Engineer: The target is the DUF7674 domain-containing protein from Thalassotalea marina.

Target sequence: MFPELTAKMAVHEDFMTTSKMEVFAQATTNAIAEGQLTTASKYLSFIDNKLNTVSAQAYEYIDVYYVEHLFWRANKATCQHGWPLLSKQLQQLYMDFHGKAACD

Starting binder sequence: MSELARRFLRIAEEIIEEYLEGVPPEEYSEVMRDARYAVKGAFIEVIRERYGEEKVPSLNREYFKPIFNRASAEVERRLAERREAAAQ

Computed backbone of the complex, before any changes:
């Protein structure tokens, strides 16, 4: 877990784990927007690794609440800079829901 | 179409129309991306209220994409008809 996010995640109750995923997705998008691309890559790699090791149910929650939530309220430059940072797995999940790449 | 699908369609059409109001057609693509997130949020809240959190991934996957695509096409068609009528 990333300590810098603990306070934002702590405002959510434990039964609202999905809200923590959305907070994490927004933190990833914000890092990209602020030019913190190494930080964003660490966050994306953490999620990418989790998708490979979790149960099918957890996989679906990460897909819905993290991957589908990426780039919310992001401007065009953020989407263009951030999209290549996503692994092929993350890009495919995003496109399966949104119908296109974030930079398109 | 099921009652849930009809409710989702109404919600999606209202939100998309709000987002596209006053927007030039050449800008629809960018605005529609933001509308998609808003519609997704609204669908998830309906699912939570009626079926519980555990049903969100399956119902979101089943309904969102076909309903959003149908709603956006319908709103764009209606807006195009309004522009043609106003040009007379």
């Amino acid at each position: 877990m990333f300590p810098e996010l603990t306070a934002k995640m702590a405002v959510h109750e434990d039964f609202m784990t999905t809200s923590k995923m959305e907070v994490f997705a927004q933190a990833t998008t914000n890092a990209i927007a602020e030019g913190q691309l190494t930080t964003a890559s660490k966050y994306l790699s953490f999620i990418d690794n989790k998708l490979n090791t979790v149960s099918a149910q957890a996989y679906e929650y990460i897909d819905v609440y993290y991957v589908e939530h990426l780039f919310w309220r992001a401007n065009k430059a953020t989407c263009q800079h951030g999209w290549p940072l996503l692994s092929k797995q993350l890009q495919q999940l995003y496109m399966d829901f949104h119908g296109k790449a974030a930079c398109d | 179409m099921s009652e849930l699908a009809r409710r989702f369609l109404r919600i999606a059409e209202e939100i998309i129309e709000e987002y596209l109001e006053g927007v030039p057609p050449e800008e629809y693509s960018e605005v529609m991306r933001d509308a998609r997130y808003a519609v997704k949020g609204a669908f998830i809240e309906v699912i939570r209220e009626r079926y519980g959190e555990e049903k969100v991934p399956s119902l979101n996957r089943e309904y969102f994409k076909p309903i959003f695509n149908r709603a956006s096409a319908e709103v764009e068609r209606r807006l195009a008809e309004r522009r043609e009528a106003a040009a007379q």

Analyst: All structures and binding outcomes here are predictions from computer-generated interfaces, not measurements.

Engineer: Could the binder edit P57A boost predicted binding?

Analyst: No, it is predicted to weaken binding greatly. In helix 3, P57 rests against target E60, Y61 and V64, and with alanine no reliable complex emerges. Proline's compact ring probably fills this spot better than a methyl group, and may also shape the local backbone.

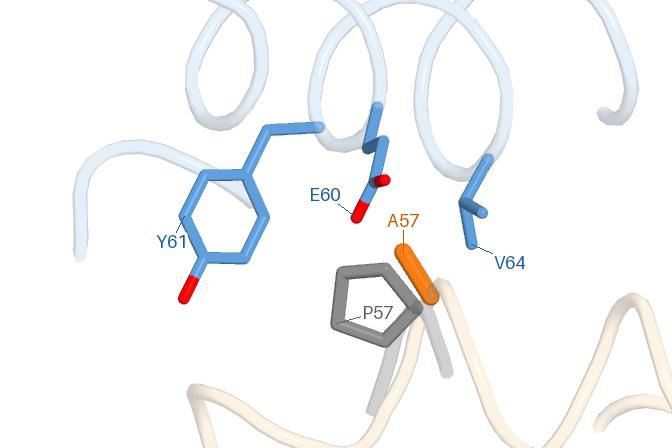
P57A beside target E60, Y61 and V64, with the old side chain gray, the new one orange and target residues blue. Only one of the repeated predictions is pictured each time, with dashes for its possible hydrogen bonds; only those that persist from model to model count as bonds in the text.

Engineer: Are R48M and V56W together expected to increase affinity?

Analyst: No, a large decrease is expected. R48, in helix 2, only grazes target T18 and Y65, while V56, in helix 3, lies against that same tyrosine. The variant has no dependable placement. Tryptophan may be too bulky there, but this trial cannot separate the edits.

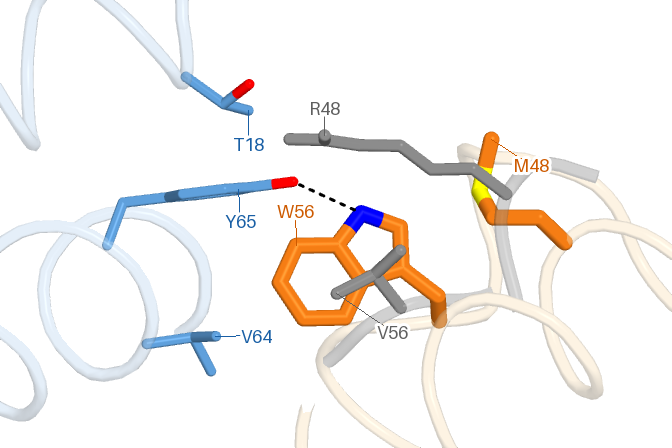
V56W and R48M with target T18, V64 and Y65.

Engineer: Tell me whether R33V, K40L and K65Y leave predicted binding better or worse than in the parent sequence.

Analyst: Much worse, by prediction. R33 and K40 in helix 2 and K65 in helix 3 hydrogen-bond to the target backbone: R33 at F71 and A74, K40 at V64, and K65 at D96. Removing their charged donor groups may explain why no convincing complex forms.

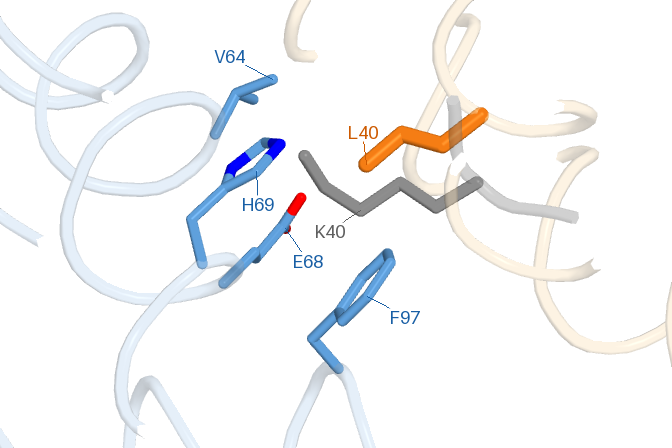
K40L with target V64, E68, H69 and F97.

Engineer: Could R33K, Y37H and E54G strengthen modelled binding?

Analyst: No, they are predicted to reduce it sharply, leaving the binder's position uncertain. Y37, in helix 2, nestles among target H69, F71, W72 and H98 and hydrogen-bonds to Y94 and the L70 backbone. Histidine may lack the reach, though R33 also changes, as does E54, which just brushes target Y61.

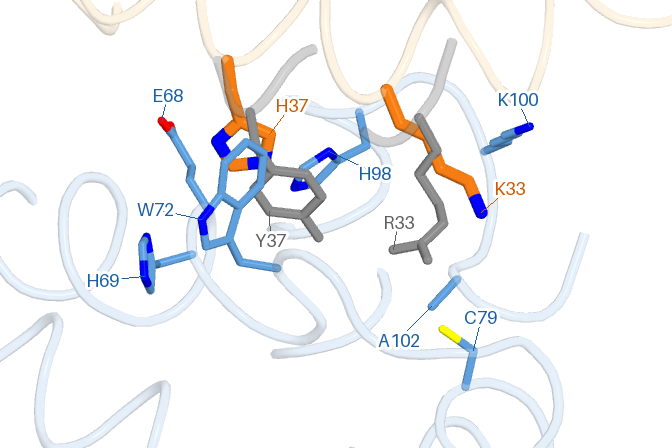
Y37H and R33K near target H69, W72 and H98.

Engineer: Is the pair R33E and Y37F expected to raise affinity?

Analyst: No, a steep drop is expected, with no trustworthy binding arrangement. Glutamate cannot donate hydrogen bonds to the target backbone as R33 does, and phenylalanine lacks Y37's hydroxyl. Either loss could contribute.

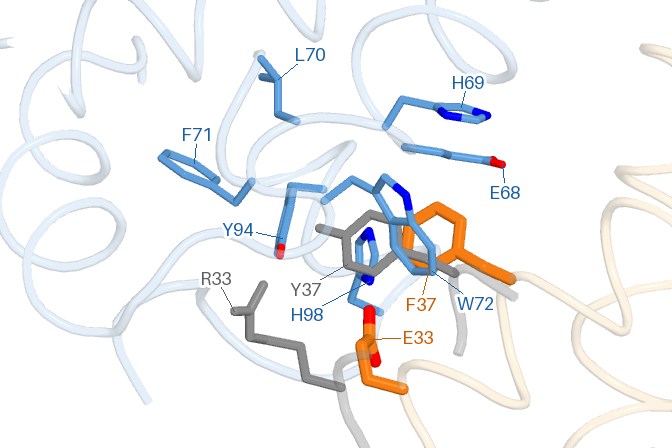
Y37F and R33E near target L70, F71, W72 and Y94.

Engineer: Do R48G, E54M and K65L leave computed binding better or worse?

Analyst: Worse, in the prediction. Positions 48 and 54 lose their faint contacts, and L65 lies against target G99 instead of bonding to D96. The binder shifts: R36 and Y37 gain packing with target F97, but Y37 exchanges its bonds to target L70 and Y94 for one to the E68 backbone. No single edit can be blamed.

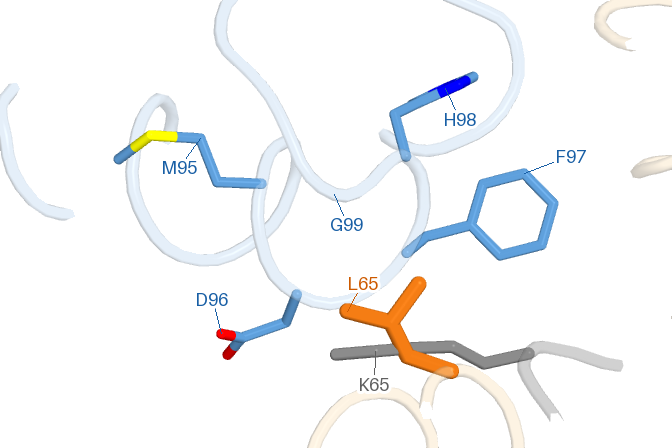
K65L beside target D96, F97 and G99.

Engineer: Could Y37F alone boost predicted binding?

Analyst: No, it is predicted to reduce binding. The ring still sits against target H69, W72 and H98, but loses its contact with F71 and the hydrogen bonds to L70 and Y94. I infer that the hydroxyl helps anchor the ring. The decline is milder than with R33E included, suggesting that R33E adds its own cost.

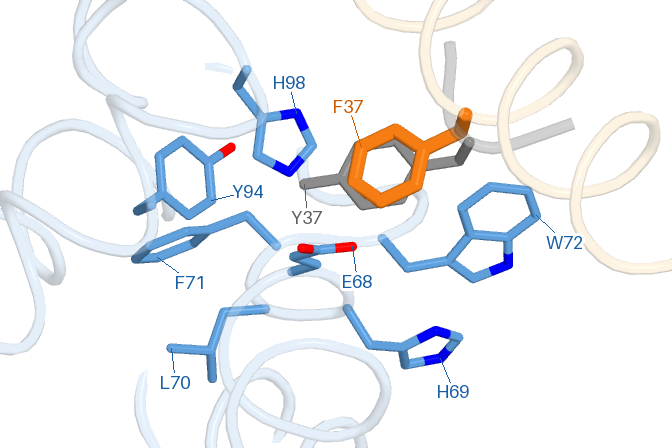
Y37F among target H69, L70, W72, Y94 and H98.

Engineer: Is E13L expected to increase affinity?

Analyst: Yes, an increase is expected, and this becomes the parent sequence. Neither side chain at this helix 1 position keeps contact with the target, and R33 loses its bond to target A74, so the contacts do not explain the gain. Leucine might stabilize the binder's own helix.

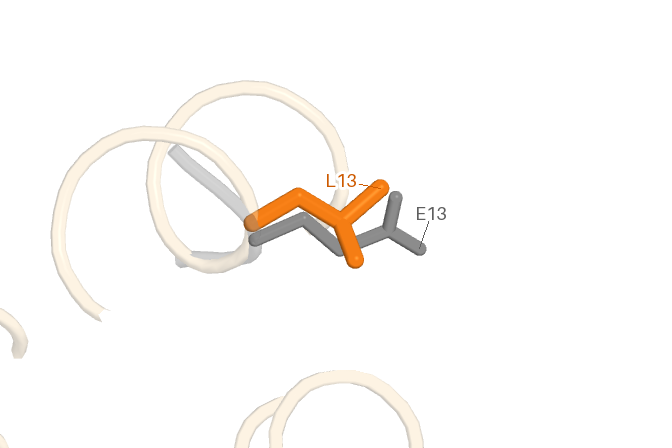
E13L, with no target residue close enough to draw.

Engineer: Tell me how K40A with E53R compares with that parent sequence.

Analyst: Predicted binding is far worse, and the binder finds no clear seat. In the parent sequence, K40 forms a salt bridge with target E68, bonds to the V64 backbone and lies along F97, all beyond alanine's reach. E53, in helix 3, hydrogen-bonds to target Y61 and Y65, and reversing its charge may hurt too.

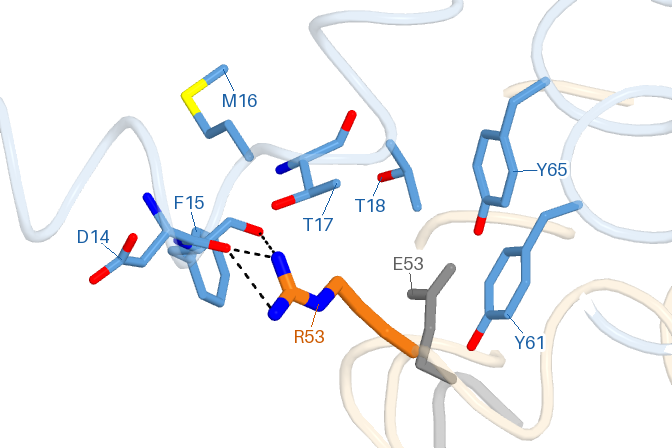
E53R near target T18, Y61 and Y65.

Engineer: Could R33Q improve modelled binding?

Analyst: No, it is expected to weaken binding severely. R33 bonds to the backbone of target F71, in a loop, and with glutamine no credible complex appears. In this parent sequence, the shorter, neutral side chain apparently cannot stand in for arginine.

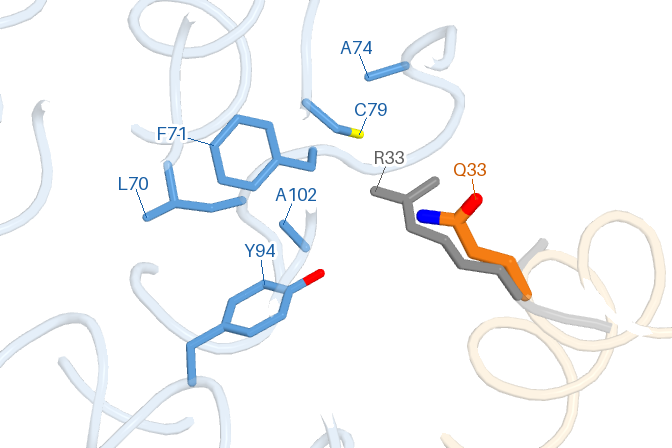
R33Q near target L70, F71 and A74.

Engineer: Is K40P expected to increase affinity?

Analyst: No, a decrease is expected. Proline retains contact with target F97 but gives up the E68 salt bridge and the V64 backbone bond, and it may strain helix 2. Binder N60 gains packing with target F97 and binder R61 a salt bridge with target D63, apparently without making up the difference.

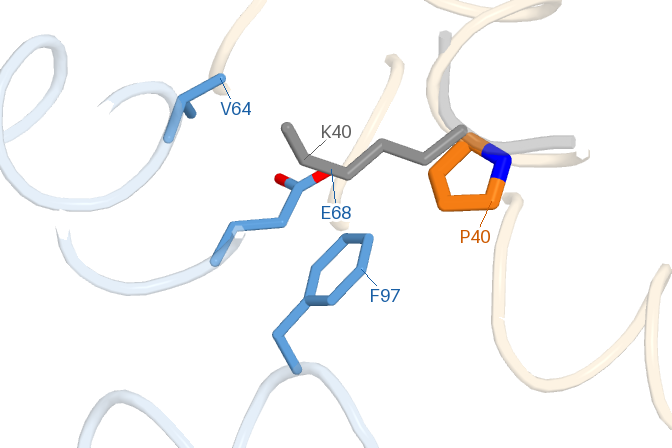
K40P with target V64, E68 and F97.

Engineer: Do F8L, R33Q and N60H together leave predicted binding better or worse?

Analyst: Better, by prediction, and all three enter the parent sequence. Q33 bonds to target H98 instead of F71. In helix 3, H60 keeps asparagine's hydrogen bond to target E68 and adds packing against V64. Position 8, in helix 1, stays off the interface. Binder R61 gains a salt bridge with target D63, while Y37 loses target H69 and Y94 but bonds to the E68 backbone.

Since R33Q alone fares so poorly, its effect evidently depends on its companions. Histidine's added packing is a plausible reason, but no trial isolates it.

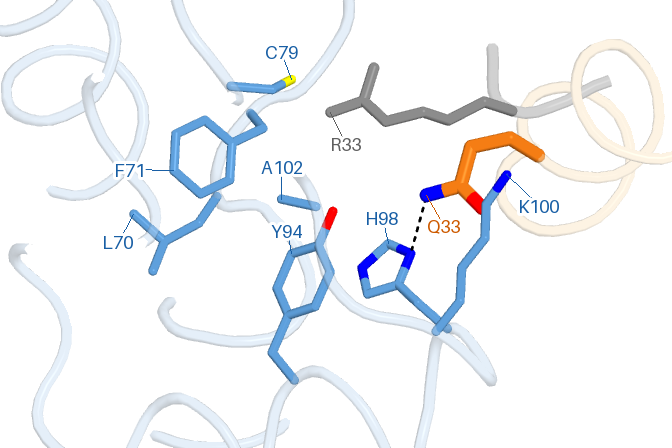
R33Q near target F71, Y94 and H98.

Engineer: Could R61E, F64N and K65Q boost computed binding?

Analyst: No, they are predicted to cut it drastically, and the complex becomes uncertain. Along helix 3, R61 pairs with target E60 and D63, F64 leans on target F97, and K65 only skims target D96. Glutamate would probably repel that acidic pair, and asparagine offers little hydrophobic surface, but the effects are entangled.

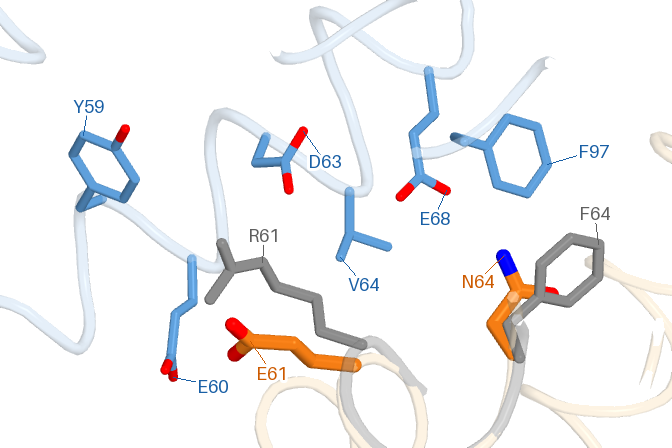
R61E and F64N laid onto the parent sequence's pose, with target E60, D63 and F97.

Engineer: Are Q33M, K40Q and E53W expected to raise affinity?

Analyst: No, a large fall is expected, with no settled placement. The edits remove the polar groups that bond Q33 to target H98 and E53 to target Y65, plus the charge that pairs K40 with target E68. Any of these losses could matter.

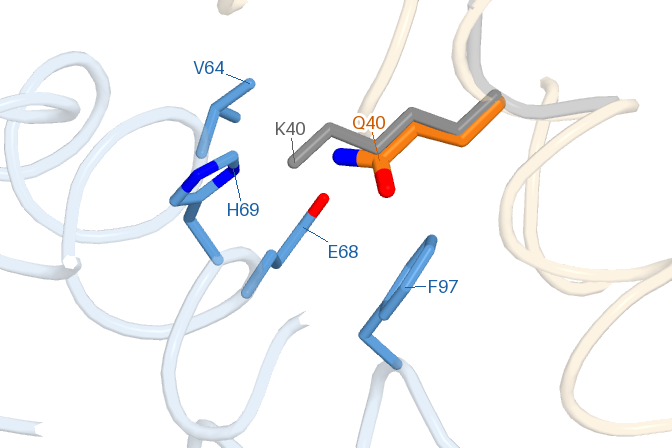
K40Q laid onto the parent sequence's pose, with target V64, E68 and F97.

Engineer: Tell me whether E30G makes modelled binding better or worse.

Analyst: Neither, as predicted binding looks about equal. This helix 2 position has no lasting target contact as glutamate or glycine, which fits that result. The parent sequence keeps E30.

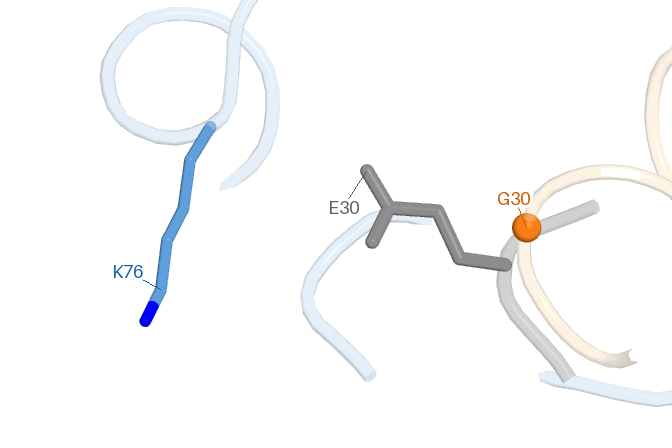
E30G with target K76.

Engineer: Could F64M strengthen predicted binding?

Analyst: No, binding is expected to stay about level. Methionine lies against target F97 as phenylalanine does, suggesting that this spot needs hydrophobic bulk without requiring an aromatic ring. F64 stays.

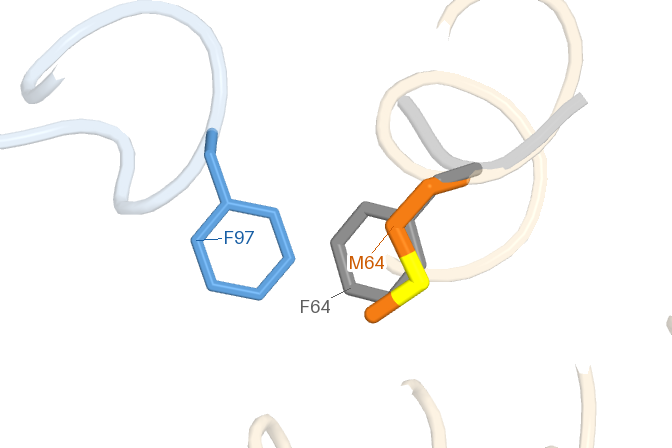
F64M beside target F97.

Engineer: Is K40E with K65Y expected to increase affinity?

Analyst: No, a major decrease is expected, and no reliable complex emerges. K40E turns the salt bridge with target E68 into a meeting of like charges. That seems the likelier cause, since K65 hardly reaches target D96, although the tyrosine's bulk could also interfere.

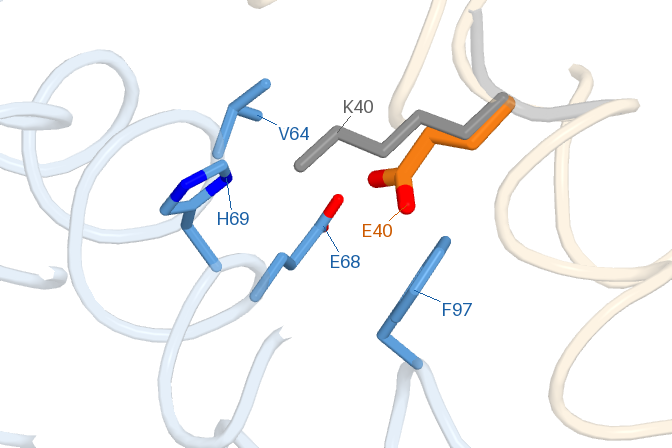
K40E laid onto the parent sequence's pose, with target V64, E68 and F97.

Engineer: Do E21G and F43N leave computed binding better or worse?

Analyst: Better, in the prediction, and both are carried forward. Neither position 21 in helix 1 nor position 43 in helix 2 holds a target contact before or after. Binder H60 gains packing with target F97, while binder S29 loses a hydrogen bond to target K100. The binder may settle differently, but the contacts give no clear explanation.

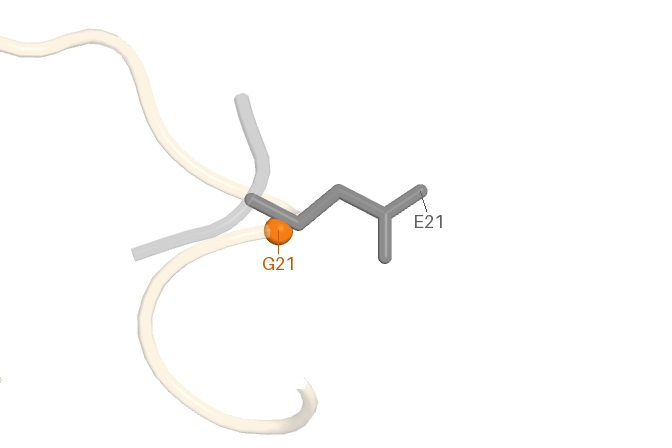
E21G, with no target residue close enough to draw.

Engineer: Could R36L boost modelled binding?

Analyst: No, it is predicted to reduce binding greatly. R36, in helix 2, lies along target F97 and H98 and hydrogen-bonds to their backbone at the end of a helix. With leucine, the binder's position becomes doubtful. Hydrophobic packing alone probably cannot replace arginine's reach and donor groups.

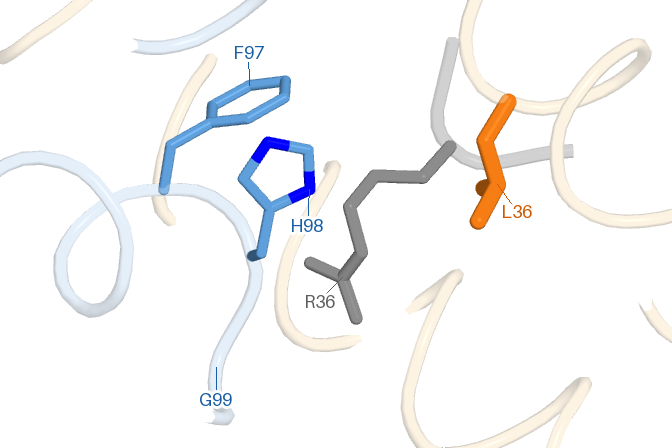
R36L beside target F97, H98 and G99.

Engineer: Which design is best overall?

Analyst: The one carrying F8L, E13L, E21G, R33Q, F43N and N60H. It is predicted to bind far better than the starting design, with a confidently modelled interface.

Final binder sequence: MSELARRLLRIALEIIEEYLGGVPPEEYSEVMQDARYAVKGANIEVIRERYGEEKVPSLHREYFKPIFNRASAEVERRLAERREAAAQ

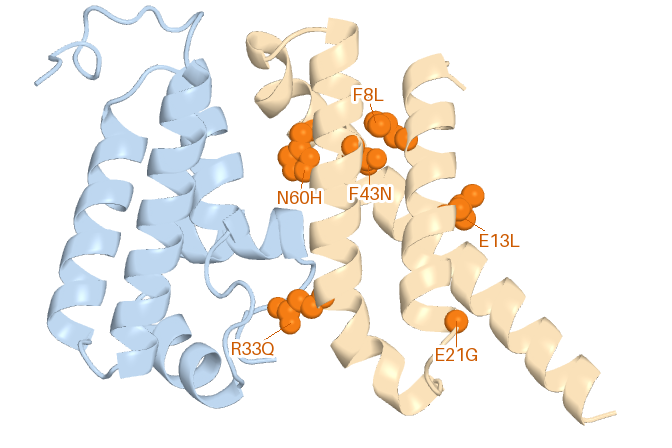
The whole final complex, with the target pale blue, the binder pale orange and side chains that differ from the start as orange spheres.

Engineer: What does this target want from a binder?

Analyst: The predictions favor an interface carried by binder helices 2 and 3. On helix 2, they favor arginine at 36 for the backbone of target F97 and H98. Tyrosine suits 37, packing with target W72 and H98 while bonding to the E68 and L70 backbone. Lysine suits 40, pairing with target E68 and bonding to the V64 backbone.

On helix 3, they favor proline at 57 against target E60 and Y61, and phenylalanine or methionine at 64 against target F97. The best design also has histidine at 60, combining packing with a bond to target E68, and arginine at 61 facing target E60 and D63, though neither is tested alone.

The predictions argue against stripping the polar groups from 36, 37 or 40, shrinking 57, or placing acids opposite the target's acidic residues. Position 33 depends on context, with glutamine tolerated only alongside other edits. Positions away from the interface can also improve predicted binding, for reasons the contacts leave open.